Tuning a nanobody against a DUF2249 protein

The target was a DUF2249 domain-containing protein from Motiliproteus, possibly a single domain of it: MLDPDRLDAIELDVSELEPPEPLLEVFKALCQLPAGHRLQVTHRRIPYPLFEMLALSGYHHRYEQQLQQVLIQIWPGDSADPDALARLVSAAGPCE

The starting binder was a nanobody of 125 residues: DVQLVESGGGSVQAGGSLRLSCAASGKYSKIYMMGWFRQAPGKEREGVAAGLRFNGKAYYADSVKGRFTVSLDNAENTVYLQMNSLKPEDTALYYCAASSDLLGDVFDPDSYQYWGQGTQVTVSS

The predicted pose of the binder on its target:
């Protein structure tokens, strides 16, 4: 069983960004995510639509609602496909 | 930018049906979800139904679940709201909305950047 708490965290705060920048920053960070790492995202609300896109691309998530913010953790599953994620987010090419 | 134009509103007897349409023009490749909101006189705007463009997943407010169906036609850049078994409390101005982000709440108006003008639905008893 993969324990995401054993992965090193890359932290990203999108809580003060205006759309579409929160999505674009999360996508960029996932494309650049090193092996053995999880992405920890700070945001103002639970992004259920993002979770649907992540699942289609083979990424796992969890979240914790805090008083003033939501902490979201994202990490690759065995079937993670960054190129599939790139296709869903943009008409542009794959992750570079 | 994205422009949204709603149609299909009108008056109907309780128990009847209406189908709302919302045609989108502009940069469609950057719209990830589309939704329907409504506002009755003296009330706050509330989310009704929403759909994700990339997989067709739909979300419904509890008050309309089982009676309303949202669907998207990506080829026509159009979102629909099929409203069945209409009740007088469904009377409201219905707005189409679109979001360029996925880090929002499907029923929070602040998560949507583009809005139509609204189409009136009136359900008489």

The site took in a proline-rich stretch of the target from P19 to L23, a second stretch from H43 to L56, and L88 to S90 near the end of the chain. The binder's CDR3 loop lay across the first two, CDR2 met the helix carrying E52 and M53, and CDR1 reached L23 and V89. Numbering is sequential along each chain, without an antibody scheme.

All structures and binding effects here were computed, not observed in experiments. Each candidate was built on and compared with the reference, meaning the best design up to that point. Substituted positions always belong to the binder.

The first candidate, Y to K at position 32 in CDR1 with S to R at position 100 in CDR3, yielded a tighter predicted binder. Like the tyrosine, K32 lay against the target's L23 and V89, but it hydrogen-bonded to S90 in place of the V89 backbone. R100 rested on the target's P20, which serine had only grazed. Both long side chains offer a greasy stem with a charged tip, which may suit exposed hydrophobic residues. Neither could be credited alone, and both entered the reference.

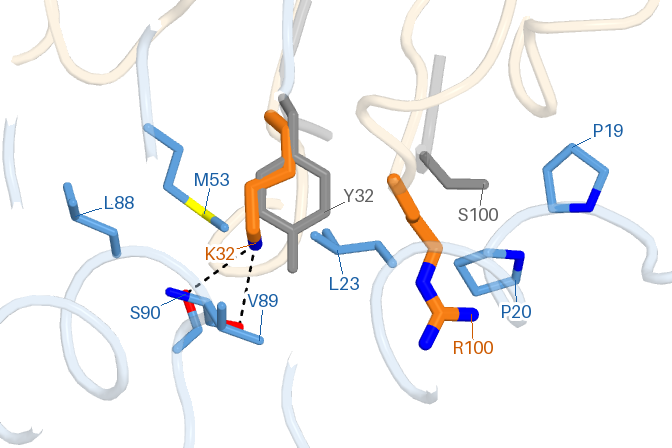
Y to K at 32 and S to R at 100 near the target's P20, L23, V89 and S90, with old side chains gray, new ones orange and target residues blue. Here and below, any dashes link polar atoms that lie close in one sampled model; only those that persist from model to model count as bonds in the text.

Binding by the variant with M to T at position 33 in CDR1 was predicted to trail the reference by a wide margin. Methionine had only brushed the target's P49, yet with threonine the complex could not be modelled reliably. So light a contact hardly explained the loss, and methionine may also have supported the neighboring binder loops. M33 stayed.

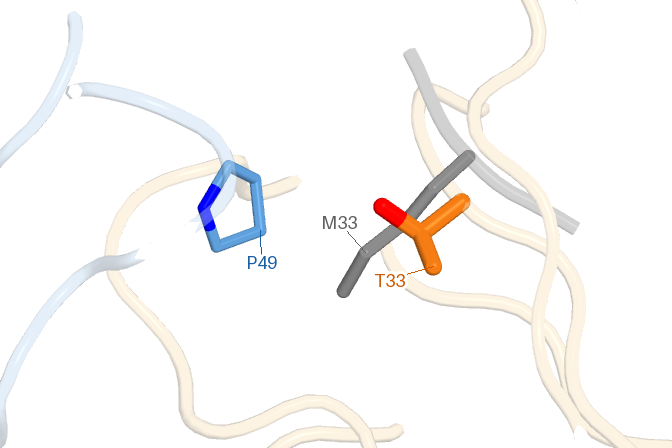
M to T at 33, beside the target's P49.

In simulations, the variant with D to S at position 110 in CDR3 was predicted to bind more favorably than the reference. Both side chains only skimmed the target's P19. Elsewhere, the binder's Y59 settled against P49, and the backbone of its L103 gained a hydrogen bond to R45, so the benefit may have been indirect. S110 was carried forward.

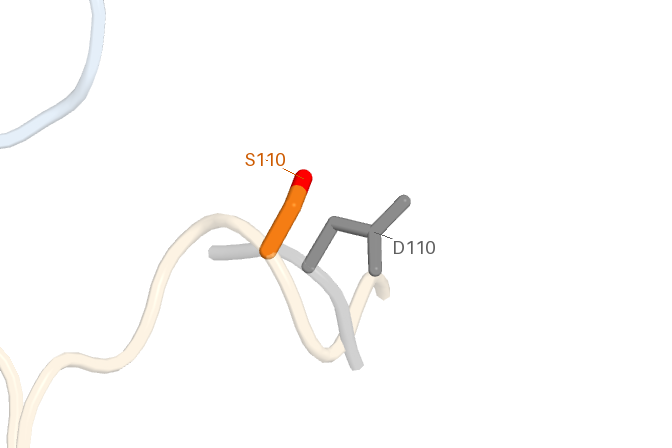
D to S at 110, with no target residue near enough to draw.

R to T at position 53 in CDR2 gave a tighter predicted binder. Neither residue kept a lasting contact with the target, and the binder's K32 and Y59 actually lost contacts, so the interface did not explain the gain. T53 joined the reference.

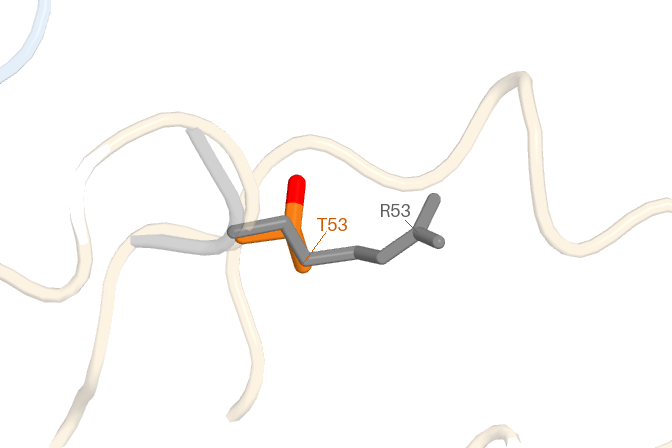
R to T at 53, with no target residue within drawing range.

The next candidate combined K to G at position 30 in CDR1, A to T at position 58 in CDR2 and S to T at position 99 in CDR3, and its predicted binding resembled that of the reference. Position 30 still grazed the target's S90, position 58 stayed off the target, and T99 just reached P19. The binder's K32 and M33 gained hydrophobic contacts while hydrogen bonds to S90 and R45 disappeared, perhaps an even trade. The reference was unchanged.

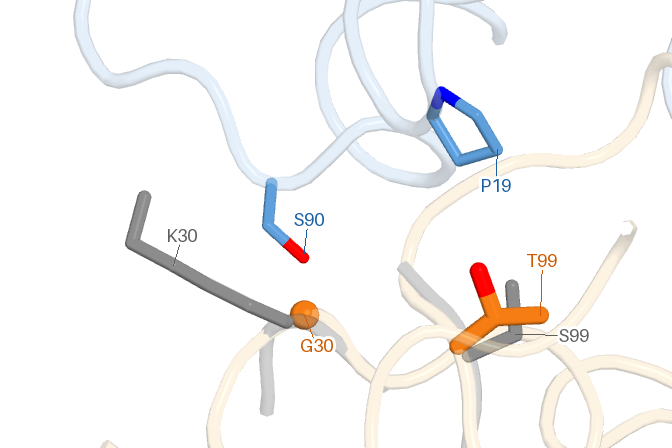
K to G at 30 and S to T at 99, with the target's P19 and S90.

With Y to R at position 59 in CDR2 and L to F at position 103 in CDR3, the variant was computed to bind far less favorably. Y59 had lightly touched the target's Y48, P49 and E52, whereas arginine held no contact. L103 had nestled among the target's P22, L23, H43, P47 and L50. Phenylalanine reached further, to V14, V26 and V41, but lost the backbone hydrogen bond to R45. The ring may have crowded this pocket, though the arginine could equally have been responsible. Both were dropped.

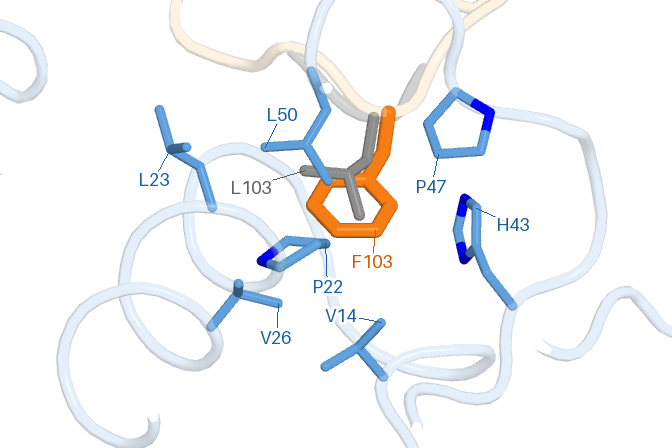
L to F at 103 among the target's V14, P22, L23, V26, H43, P47 and L50.

M to T at position 33, tried on the updated reference, yielded a much looser predicted binder. Once more, methionine's faint contact with the target's P49 gave way to a complex with no dependable arrangement. The intervening substitutions had not made this short, branched side chain acceptable, and M33 remained.

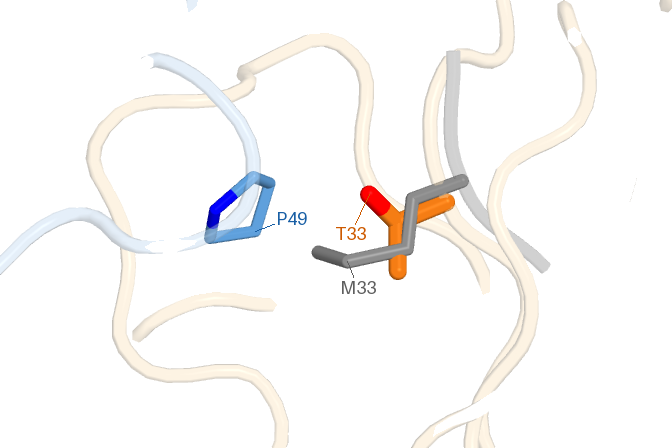
M to T at 33, next to the target's P49.

Predicted binding by the variant with G to I at position 104 in CDR3 was about level with the reference. Glycine had grazed the target's R45, while isoleucine leaned on P19. The binder's L103 reached V26 but lost its backbone hydrogen bond to R45, so added hydrophobic contact may have been offset. The substitution was not adopted here.

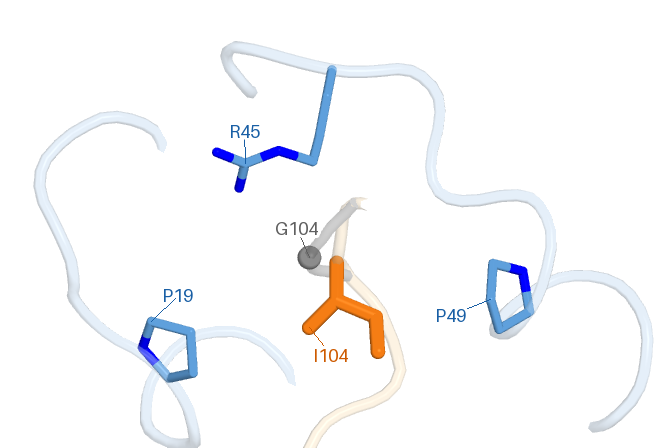
G to I at 104, with the target's P19, R45 and P49.

In simulations, a candidate joining K to G at position 30, S to T at position 99 and G to I at position 104 was predicted to bind more favorably than the reference. G30 and T99 stayed at the fringe, but this time I104 lay on the target's P49, as did the binder's M33. K32 gave up its hydrogen bond to S90 for one to the V89 backbone and regained L23. Better coverage of P49 may have helped. Since each substitution had already appeared in a neutral candidate, the gain seemed to belong to the combination, which became the reference.

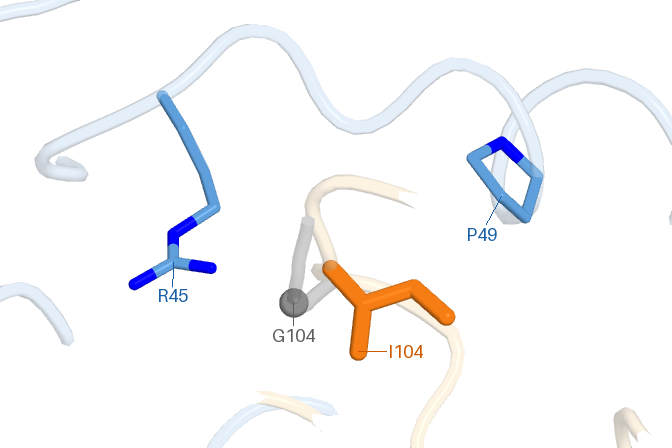
G to I at 104, shown with the target's R45 and P49.

F to A at position 54 in CDR2, together with I to L at position 104, yielded a looser predicted binder. F54 had spread over the target's E52, M53, L56 and L88, and alanine retained only M53. L104 merely brushed P49 and its neighbors, and the binder's K57 lost its salt bridge to E52. Either substitution could have weakened predicted binding by uncovering hydrophobic surface, and neither was kept.

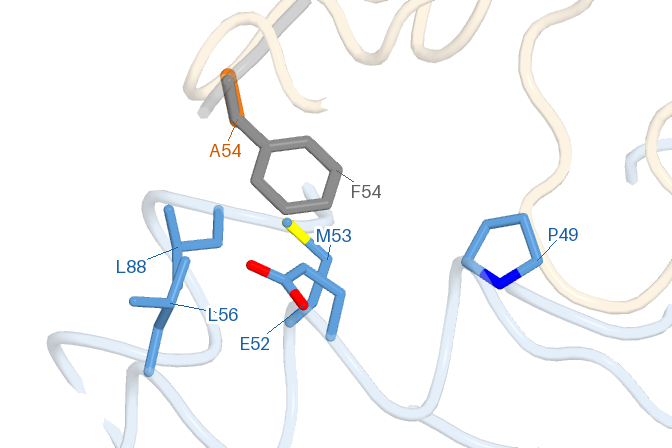
F to A at 54, facing the target's P49, E52, M53, L56 and L88.

Binding by the variant with S to T at position 110 was expected to match the reference. Threonine added a glancing contact with the target's R45 to the one with P19. An extra methyl group seemed to matter little at this edge, and S110 stayed.

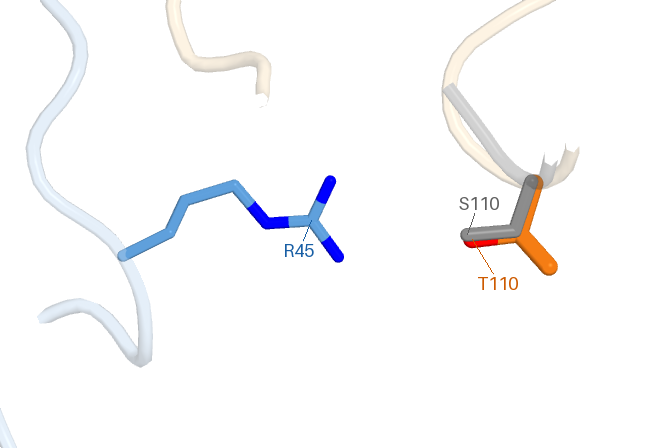
S to T at 110, near the target's R45.

The variant with M to Q at position 33 was predicted to bind less favorably than the reference. Methionine now sat firmly against the target's P49, and glutamine only grazed it. Glutamine has similar length but a polar tip. Taken with the larger losses for threonine, this suggested a need for both reach and hydrophobicity, and M33 was retained.

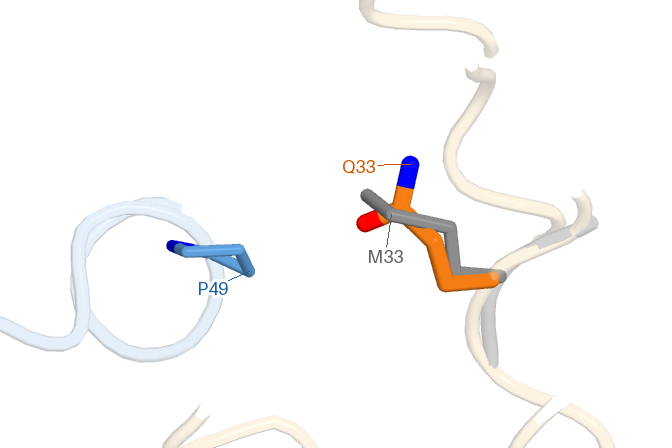
M to Q at 33, alongside the target's P49.

L to V at position 102 in CDR3 gave a predicted binder equivalent to the reference. Valine preserved leucine's contacts with the target's L23, P49, L50 and M53, along with the backbone-to-backbone hydrogen bond to L50. A somewhat smaller aliphatic side chain apparently did the same job, and the reference kept L102.

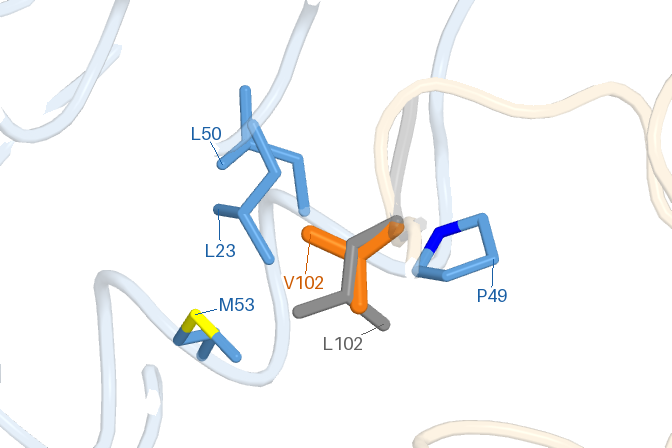
L to V at 102 among the target's L23, P49, L50 and M53.

Another candidate carried F to L at position 54, with D to S at position 101 and S to F at position 111 in CDR3, and its predicted binding fell far behind the reference. L54 lost the target's E52 and L56. S101 lost P22 and the hydrogen bond to the backbone of L23, where aspartate had been well placed to cap the start of a helix. F111 traded a hydrogen bond to R45 for contact with P19 and H43 through R45. The added bulk seemingly did not repay these losses, though no single cause was isolated. All three were discarded.

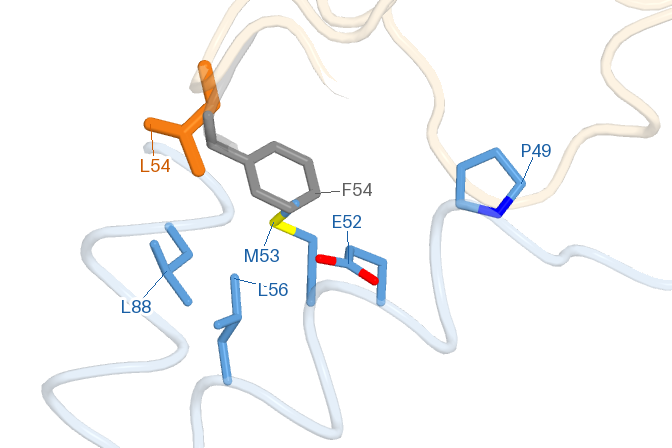
F to L at 54, with the target's P49, E52, M53, L56 and L88.

In simulations, the variant with S to L at position 29 in CDR1 was predicted to bind about as favorably as the reference. Leucine, like serine, only skimmed the target's S90 and appeared to find nothing hydrophobic to cover. S29 stayed.

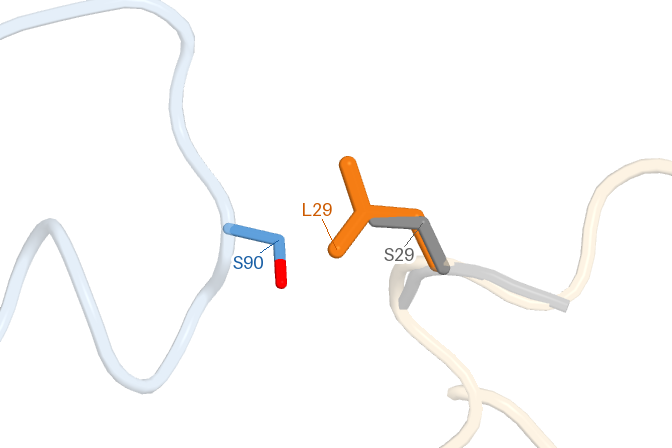
S to L at 29, near the target's S90.

F to I at position 54 yielded a looser predicted binder. Isoleucine held the target's M53 and L88 but not E52 or L56, and the binder's N55 and K57 lost their hydrogen bond and salt bridge to E52. This single substitution suggested that hydrophobicity alone was insufficient. The broad ring probably both spanned the helix and positioned its polar neighbors, consistent with the alanine and leucine candidates. F54 was kept.

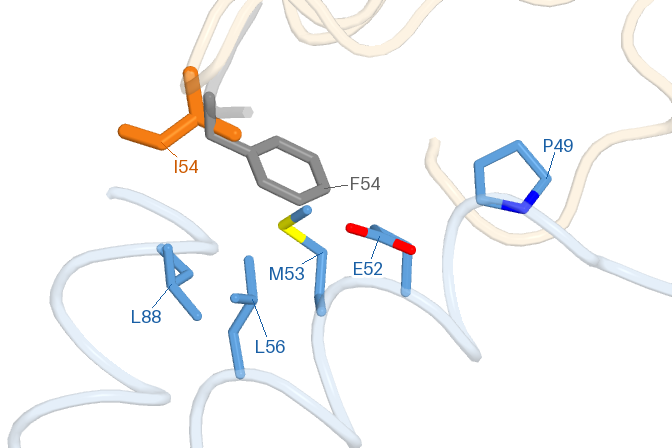
F to I at 54, opposite the target's P49, E52, M53, L56 and L88.

With R to A at position 100, D to S at position 101 and L to W at position 102, predicted binding trailed the reference badly. The original residues had run from the target's P19 and P20 to L50 and M53, hydrogen-bonding to the backbone at L23 and L50. The variant could not be placed on the target with confidence. Lost anchoring or an oversized tryptophan were both plausible causes, and none of the substitutions was kept.

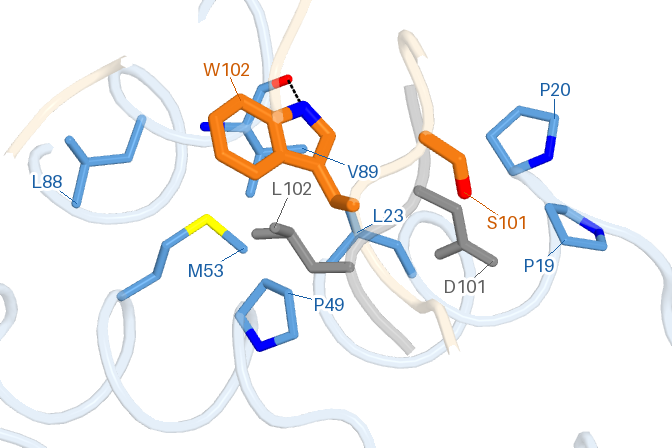
L to W at 102 and D to S at 101, with the target's P19, P20, L23, P49, M53, L88 and V89.

The best design overall carried G30, K32, T53, T99, R100, I104 and S110. It was predicted to bind far better than the starting nanobody, with a confidently modelled interface.

Its sequence was: DVQLVESGGGSVQAGGSLRLSCAASGKYSGIKMMGWFRQAPGKEREGVAAGLTFNGKAYYADSVKGRFTVSLDNAENTVYLQMNSLKPEDTALYYCAATRDLLIDVFDPSSYQYWGQGTQVTVSS

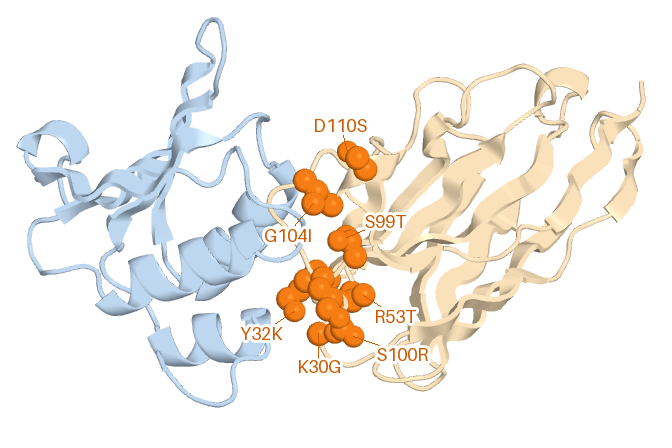
The final complex, with the target pale blue, the binder pale orange and side chains that differ from the start as orange spheres.

For this target, the predictions favored a CDR3 core with aspartate at binder position 101, leucine or valine at 102 and leucine at 103, covering the target's P22, L23, P49 and L50 and hydrogen-bonding to L23, L50 and H43. Methionine at 33 and, in combination, isoleucine at 104 covered the target's P49. Phenylalanine at 54 spanned the helix from E52 to L56. Around this core, the binder's N55 and K57 paired with E52, D108 and S111 paired with R45, and the long side chains of K32 and R100 lay on V89 and P20. Threonine at 53 and a small neutral residue at 110 were also preferred, despite little direct contact.

The predictions argued most clearly against short or polar residues at 33 and smaller residues at 54. They also disfavored serine at 101 and aromatic rings at 102, 103 or 111, although those were only tried alongside other substitutions.